# Editing a minibinder against a DUF2190 family protein

The target was a DUF2190 family protein from Veillonella caviae.

Target sequence: MQARFVNNGESVTMKADKNIAYGDLVKIGDELVGVAMMNILKGETGTVAIKGAFEVLKAKVALKAGQSVYFKAADGNVTATADDGPKLGITLQEAKADALTVVVKLVG

Starting binder sequence: SEAIRRRRAEIEELRRRIEEIRRNFPGYPRVPSSEDELREIEELERRLEEIKRIPGPQSAEANELMFLLKVLLQAYRFRREDLAAAQ

A model of the two together, with the target as the first chain:
Amino acid sequence: MQARFVNNGESVTMKADKNIAYGDLVKIGDELVGVAMMNILKGETGTVAIKGAFEVLKAKVALKAGQSVYFKAADGNVTATADDGPKLGITLQEAKADALTVVVKLVG
Amino acid sequence: SEAIRRRRAEIEELRRRIEEIRRNFPGYPRVPSSEDELREIEELERRLEEIKRIPGPQSAEANELMFLLKVLLQAYRFRREDLAAAQ
Repeated sequence: MQARFVNNGESVTMKADKNIAYGDLVKIGDELVGVAMMNILKGETGTVAIKGAFEVLKAKVALKAGQSVYFKAADGNVTATADDGPKLGITLQEAKADALTVVVKLVG
Repeated sequence: SEAIRRRRAEIEELRRRIEEIRRNFPGYPRVPSSEDELREIEELERRLEEIKRIPGPQSAEANELMFLLKVLLQAYRFRREDLAAAQ
């Protein structure tokens, strides 16, 4: 046996190294990004979602439906540019360049 | 209770104010240079920081307000970037 079921992989519990607000995009290691499901004070643990569809802040760039988007931590939003950070997921709707948000299905 | 009703009323007032400001940003030709608007945005930023310091789960209303505030701050940033590029 090479694997055993643990859970459906919908969230993780993590310790915050800084104050995290509900709805913040949060890096989990180098390649995973989730959404904080609660406020988490520095040094405390809390729940971060890694599955689901979320309305997230976006950069001023047009996005197509079904497009990969990447988390740019410095701006607290997603961009179309892979060099900006880890992949958050794939858009579920198109968004015009001046739209402030986009709906993203998390890759998890 | 009266405390719960008061907080809900405060959240609704902030929601209305944020929506008014938001309607004036995207697609709006005016530059958001009004000192009153900037002062209000600074106050909303301070309110966001206060909410972020409360540990654990928040009410659905507080969470929605938190997201709307972040959206408003993003809209303001877009306008500031456009202003800088026009100079």

All structures and binding outcomes described here were computed by a model, not measured.

## Trial 1

Binder phenylalanine 78, in the third helix, was changed to aspartate. Its ring had rested against target Ala59, Lys60 and Leu100. According to the prediction, the variant bound worse than the starting design, which remained the current lead. The model could not place it reliably. A short, charged side chain was probably a poor substitute for a ring covering nonpolar surface.

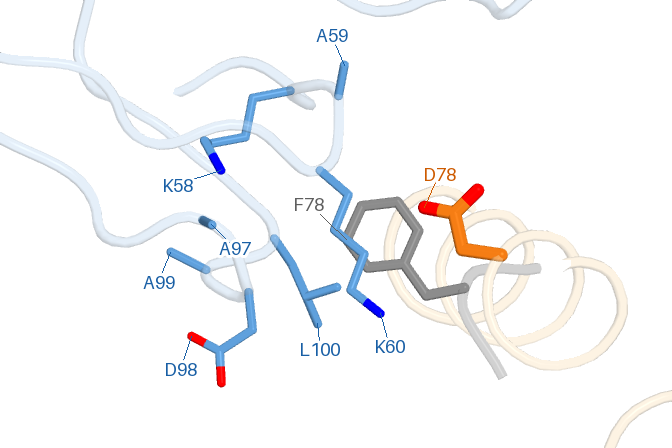
Phenylalanine 78 (gray) to aspartate (orange), overlaid on the earlier pose, with target residues including Ala59, Lys60 and Leu100 in blue. The close-ups each come from a single predicted structure, whose polar contacts are dashed; the text goes by what most predictions agree on, which may be fewer bonds.

## Trial 2

Binder glutamine 74, in the third helix, became asparagine. It had touched target Leu57 and hydrogen-bonded to the backbone of Lys58. The likely result was better binding, and the variant became the current lead.

Asn74 kept both contacts and added a hydrogen bond to the target's Leu100 backbone. The binder shifted: its Arg77 bonded to the target's Asp75 backbone and its Phe78 reached Asp98, although its Val71 left Leu57. The shorter amide seemed better sized to bridge two stretches of backbone.

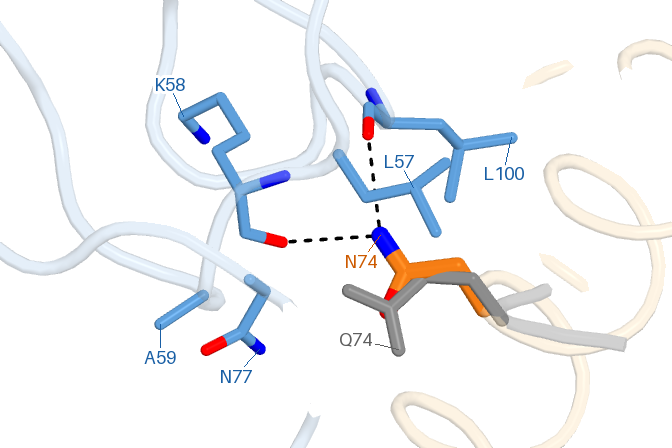
Glutamine 74 to asparagine, with target Leu57, Lys58 and Leu100.

## Trial 3

Binder phenylalanine 78, now touching target Ala59, Lys60, Asp98 and Leu100, became methionine. The edit reduced predicted binding and was dropped. Met78 kept all those contacts except Asp98, while binder Val71 regained target Leu57. Together with the aspartate result, this suggested that the site favored a broad, rigid ring and that nonpolar character alone was insufficient.

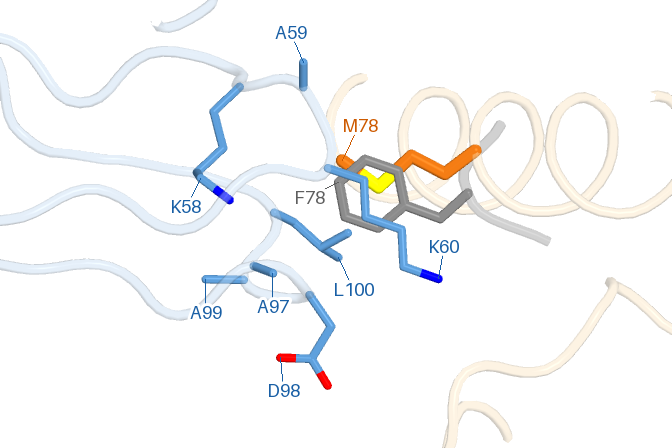
Phenylalanine 78 to methionine, with target Ala59, Lys60, Asp98 and Leu100.

## Trial 4

Binder methionine 66, in the third helix, became isoleucine. It had no persistent contact with the target in the current lead. Taken on its own, the edit appeared to favor binding in the model, and it was carried forward. The binder shifted, and Ile66 grazed target Tyr22 and Asn39. Such light contacts explained little, though the stiffer side chain may have helped seat the helix.

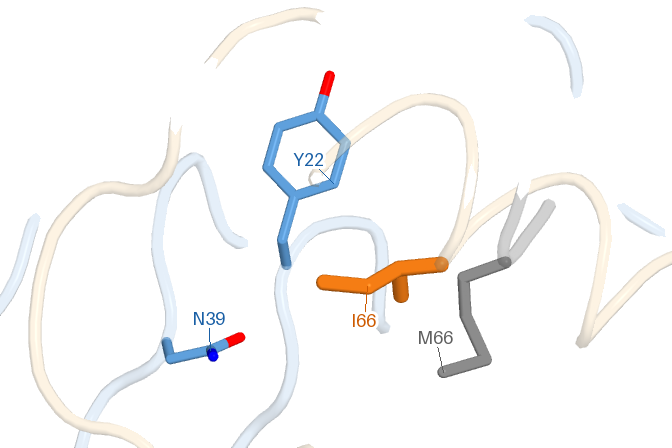
Methionine 66 to isoleucine, with target Tyr22 and Asn39.

## Trial 5

Binder isoleucine 66, lightly touching target Tyr22 and Asn39, became valine. As a result, predicted affinity fell, and isoleucine stayed. Val66 lost both contacts, although binder Arg77 gained a salt bridge to target Asp75. Valine is branched like isoleucine but one carbon smaller, so reach may have mattered as well as shape.

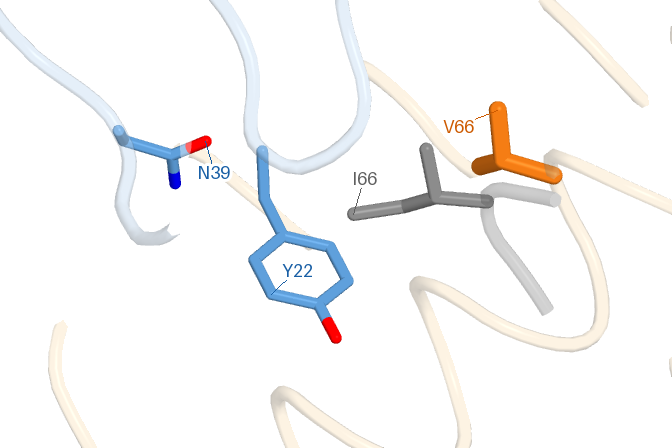
Isoleucine 66 to valine, with target Tyr22 and Asn39.

## Trial 6

Binder arginine 6 became glutamate, and asparagine 63 became arginine. Arg6, in the first helix, lay outside the interface, while Asn63, in the third, rested against target Tyr22. All told, the variant was predicted to bind far more weakly, and it was discarded.

Glu6 stayed clear of the target and Arg63 still met Tyr22, but the binder shifted. The bulkier arginine may have displaced it, though neither edit was tested alone.

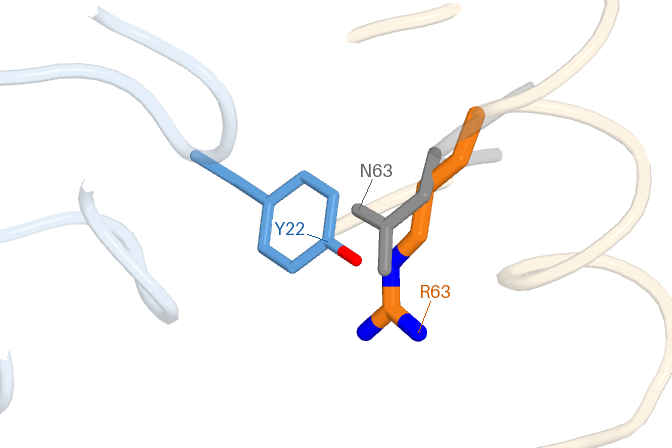
Asparagine 63 to arginine, with target Tyr22.

## Trial 7

Binder phenylalanine 67, in the third helix, became isoleucine. Its ring had lain against Glu55 in a target strand. According to the prediction, the variant bound far worse than the current lead, so the edit was rejected. No dependable binding arrangement emerged. A flat ring can cover the carbon portion of a glutamate, a fit that the smaller, branched isoleucine probably could not reproduce.

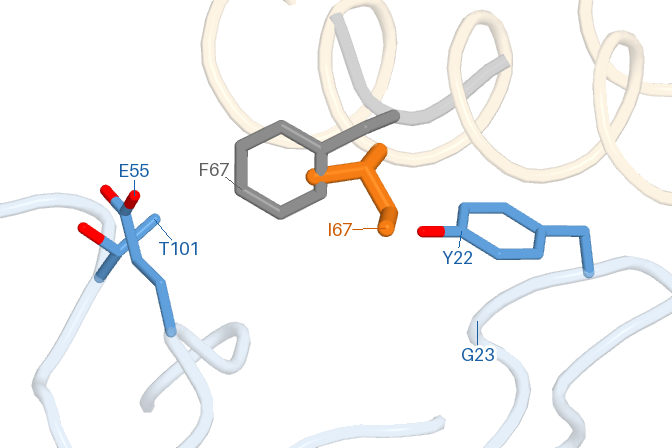
Phenylalanine 67 to isoleucine, overlaid on the earlier pose, with target Tyr22, Gly23, Glu55 and Thr101.

## Trial 8

Binder lysine 70 and aspartate 82, both in the third helix, each became leucine. Lys70 had formed a salt bridge with target Asp24 and a hydrogen bond to the Tyr22 backbone; Asp82 had paired with target Lys60. The likely result was much worse binding, and neither edit was kept.

Leu70 made no lasting contact, and Leu82 met target Leu41 instead. Binder Arg77 also lost its bond to target Asp75, and binder Phe78 left Asp98. Removing two charge pairs plausibly unmoored the helix, but their separate contributions were unknown.

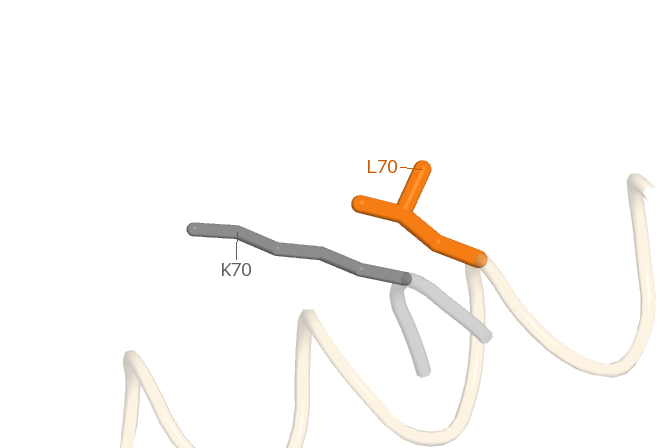
Lysine 70 to leucine, with the earlier binder overlaid on the new pose and no target residue near enough to draw.

## Trial 9

Binder valine 71, which sat in the third helix against target Leu100, became tyrosine. The edit sharply reduced predicted binding and was dropped. The model found no trustworthy placement for the variant. Tyrosine was probably too large for a space that suited a compact nonpolar side chain.

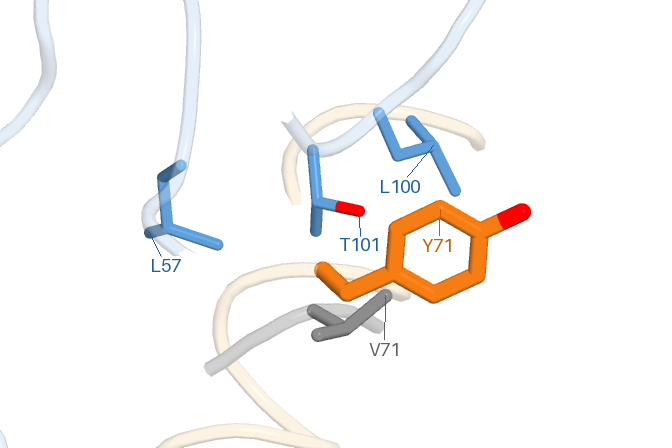
Valine 71 to tyrosine, overlaid on the earlier pose, with target Leu57, Leu100 and Thr101.

## Trial 10

Binder isoleucine 66 and arginine 77, both in the third helix, each became lysine. Ile66 had brushed target Tyr22 and Asn39, and Arg77 had hydrogen-bonded to the target's Asp75 backbone. Taken together, the edits appeared to disfavor binding in the model, and the current lead stood.

Lys77 lay against Asp75 and formed a salt bridge with it, but Lys66 made no regular contact, and binder Asn74 lost touch with target Leu57. Losing isoleucine may have been costly, as in trial 5, but either edit could have contributed.

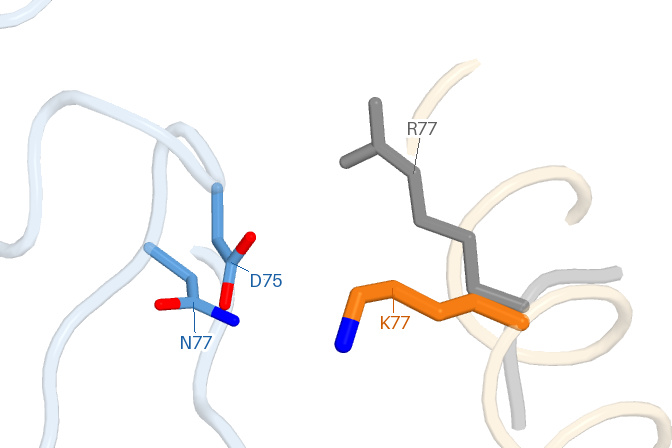
Arginine 77 to lysine, with target Asp75 and Asn77.

## Trial 11

Binder isoleucine 51 became leucine, and proline 57 became arginine. Ile51, in the second helix, had hydrogen-bonded through its backbone to target Asn39; Pro57, in the following loop, had touched target Met38. As a result of the pair, predicted affinity rose, and the variant became the current lead.

Both new residues kept the old contacts. Elsewhere, binder Arg22 reached target Leu100, binder Val71 regained Leu57, and binder Arg77 formed a salt bridge with Asp75. The benefit therefore seemed indirect and could not be assigned to either edit.

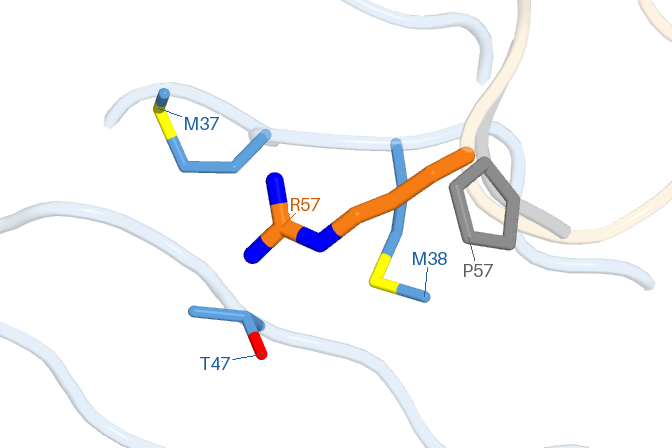
Proline 57 to arginine, with target Met37, Met38 and Thr47.

## Trial 12

Binder phenylalanine 25 became aspartate, and arginine 53 became isoleucine. Phe25, in a loop, had grazed target Asp98, and Arg53, in the second helix, had grazed target Leu41. All told, the variant was predicted to bind about as well as the current lead, which was retained. Asp25 lost contact, while Ile53 brushed target Asn19 and Leu41. Both positions seemed peripheral, although opposing effects could have cancelled.

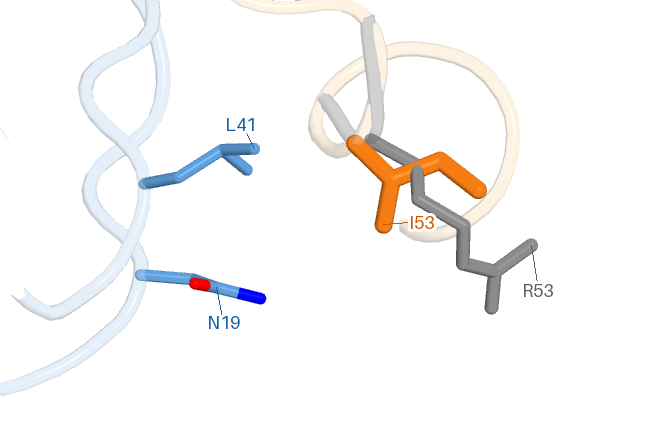
Arginine 53 to isoleucine, with target Asn19 and Leu41.

## Trial 13

Binder lysine 52, which lay in the second helix against target Ala21, became arginine. According to the prediction, the variant bound far worse than the current lead, and it was discarded.

Arg52 hydrogen-bonded to the target's Tyr22 backbone, and binder Phe67 reached Thr101. However, binder Arg22, Leu51 and Arg57 lost their contacts with target Leu100, Asn39 and Met38, respectively. Although the charge was conserved, accommodating arginine's broader tip probably pulled other parts of the interface apart.

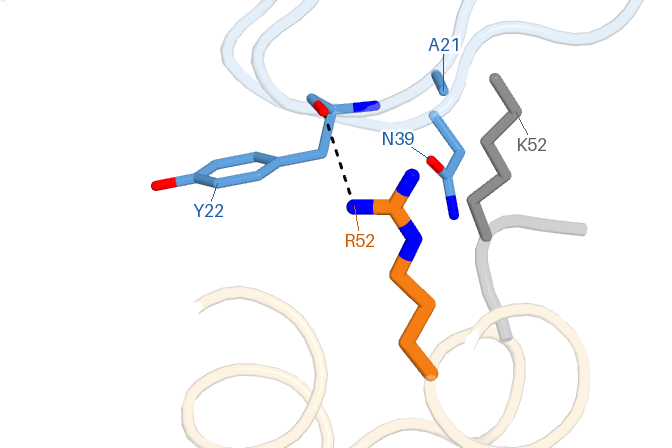
Lysine 52 to arginine, with the earlier binder overlaid on the new pose, near target Ala21, Tyr22 and Asn39.

## Trial 14

Binder glycine 56, in the loop before the third helix, became proline. It had shared a backbone-to-backbone hydrogen bond with target Asn39. The likely result was worse binding, so glycine stayed.

Pro56 touched target Met38 but lost the hydrogen bond. Binder Pro55, Arg57 and Arg22 also left target Leu41, Met38 and Leu100, respectively. Proline lacks a backbone NH and restricts the chain's angles, and either feature could have disrupted the loop's fit.

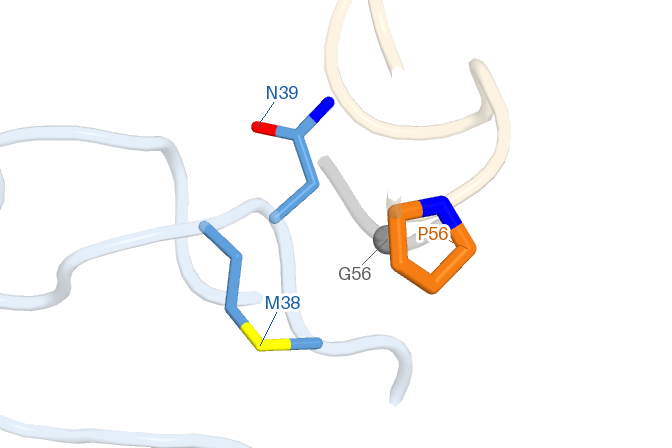
Glycine 56 to proline, with target Met38 and Asn39.

## Trial 15

Binder arginine 53 became isoleucine, and phenylalanine 67 became arginine. Arg53 had lightly touched target Leu41, and Phe67 had covered target Glu55. The pair greatly reduced predicted binding and was not kept.

The model could not settle on a placement, despite the possible charge pairing with Glu55. Loss of the ring was the likelier cause, since Ile53 had been tolerated in trial 12 and replacing Phe67 alone had been costly in trial 7.

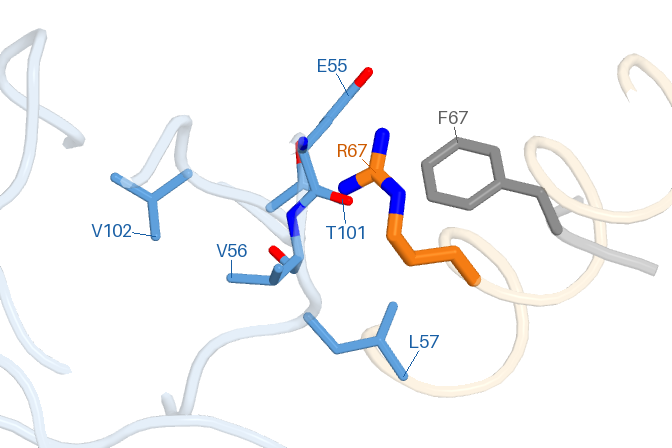
Phenylalanine 67 to arginine, overlaid on the earlier pose, with target Glu55, Leu57 and Thr101.

## Trial 16

Binder alanine 3, in the first helix and outside the interface, became glutamate. Taken on its own, the edit appeared roughly neutral for predicted binding, and the current lead was retained. Glu3 also stayed clear of the target, which probably explained the tolerance.

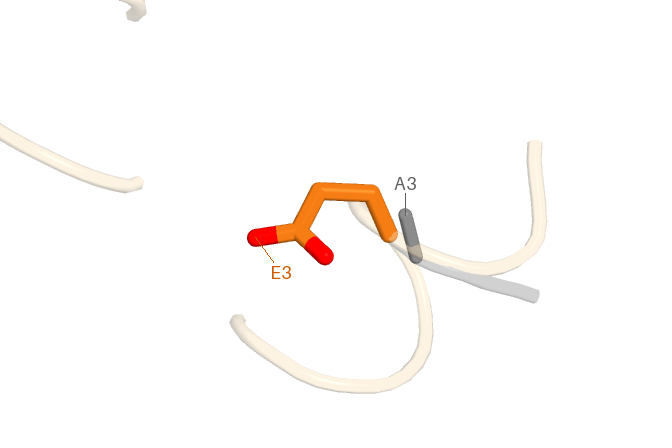
Alanine 3 to glutamate, with no target residue near enough to draw.

## The final design and what the target favored

The best design came from trial 11. It carried glutamine 74 to asparagine, methionine 66 to isoleucine, isoleucine 51 to leucine and proline 57 to arginine. It was predicted to bind far better than the starting design, with a confidently modelled interface.

Final binder sequence: SEAIRRRRAEIEELRRRIEEIRRNFPGYPRVPSSEDELREIEELERRLEELKRIPGRQSAEANELIFLLKVLLNAYRFRREDLAAAQ

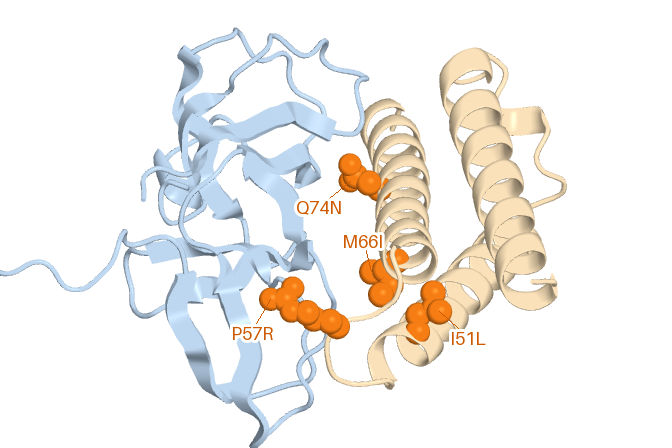
The final complex, with the target in pale blue, the binder in pale orange and the changed side chains as orange spheres.

The predictions favored a third helix with closely fitted nonpolar side chains: aromatic rings at binder position 67, against target Glu55, and at 78, against Ala59, Lys60 and Leu100, with a compact valine at 71 beside Leu57 and Leu100. At 74 they favored a short amide bonding to the target's Lys58 and Leu100 backbones. Isoleucine was the best residue tried at 66, despite its marginal contact. Binder Lys70, Arg77 and Asp82 complemented target Asp24, Asp75 and Lys60, though none was tested alone.

Before that helix, the predictions favored lysine at binder position 52, against target Ala21, and glycine at 56, preserving a backbone bond to Asn39, with Leu51 and Arg57 supported only as a pair. They argued against replacing either ring, putting a bulky residue at 71, introducing arginine at 52 or proline at 56, and removing the charges at 70 and 82 together.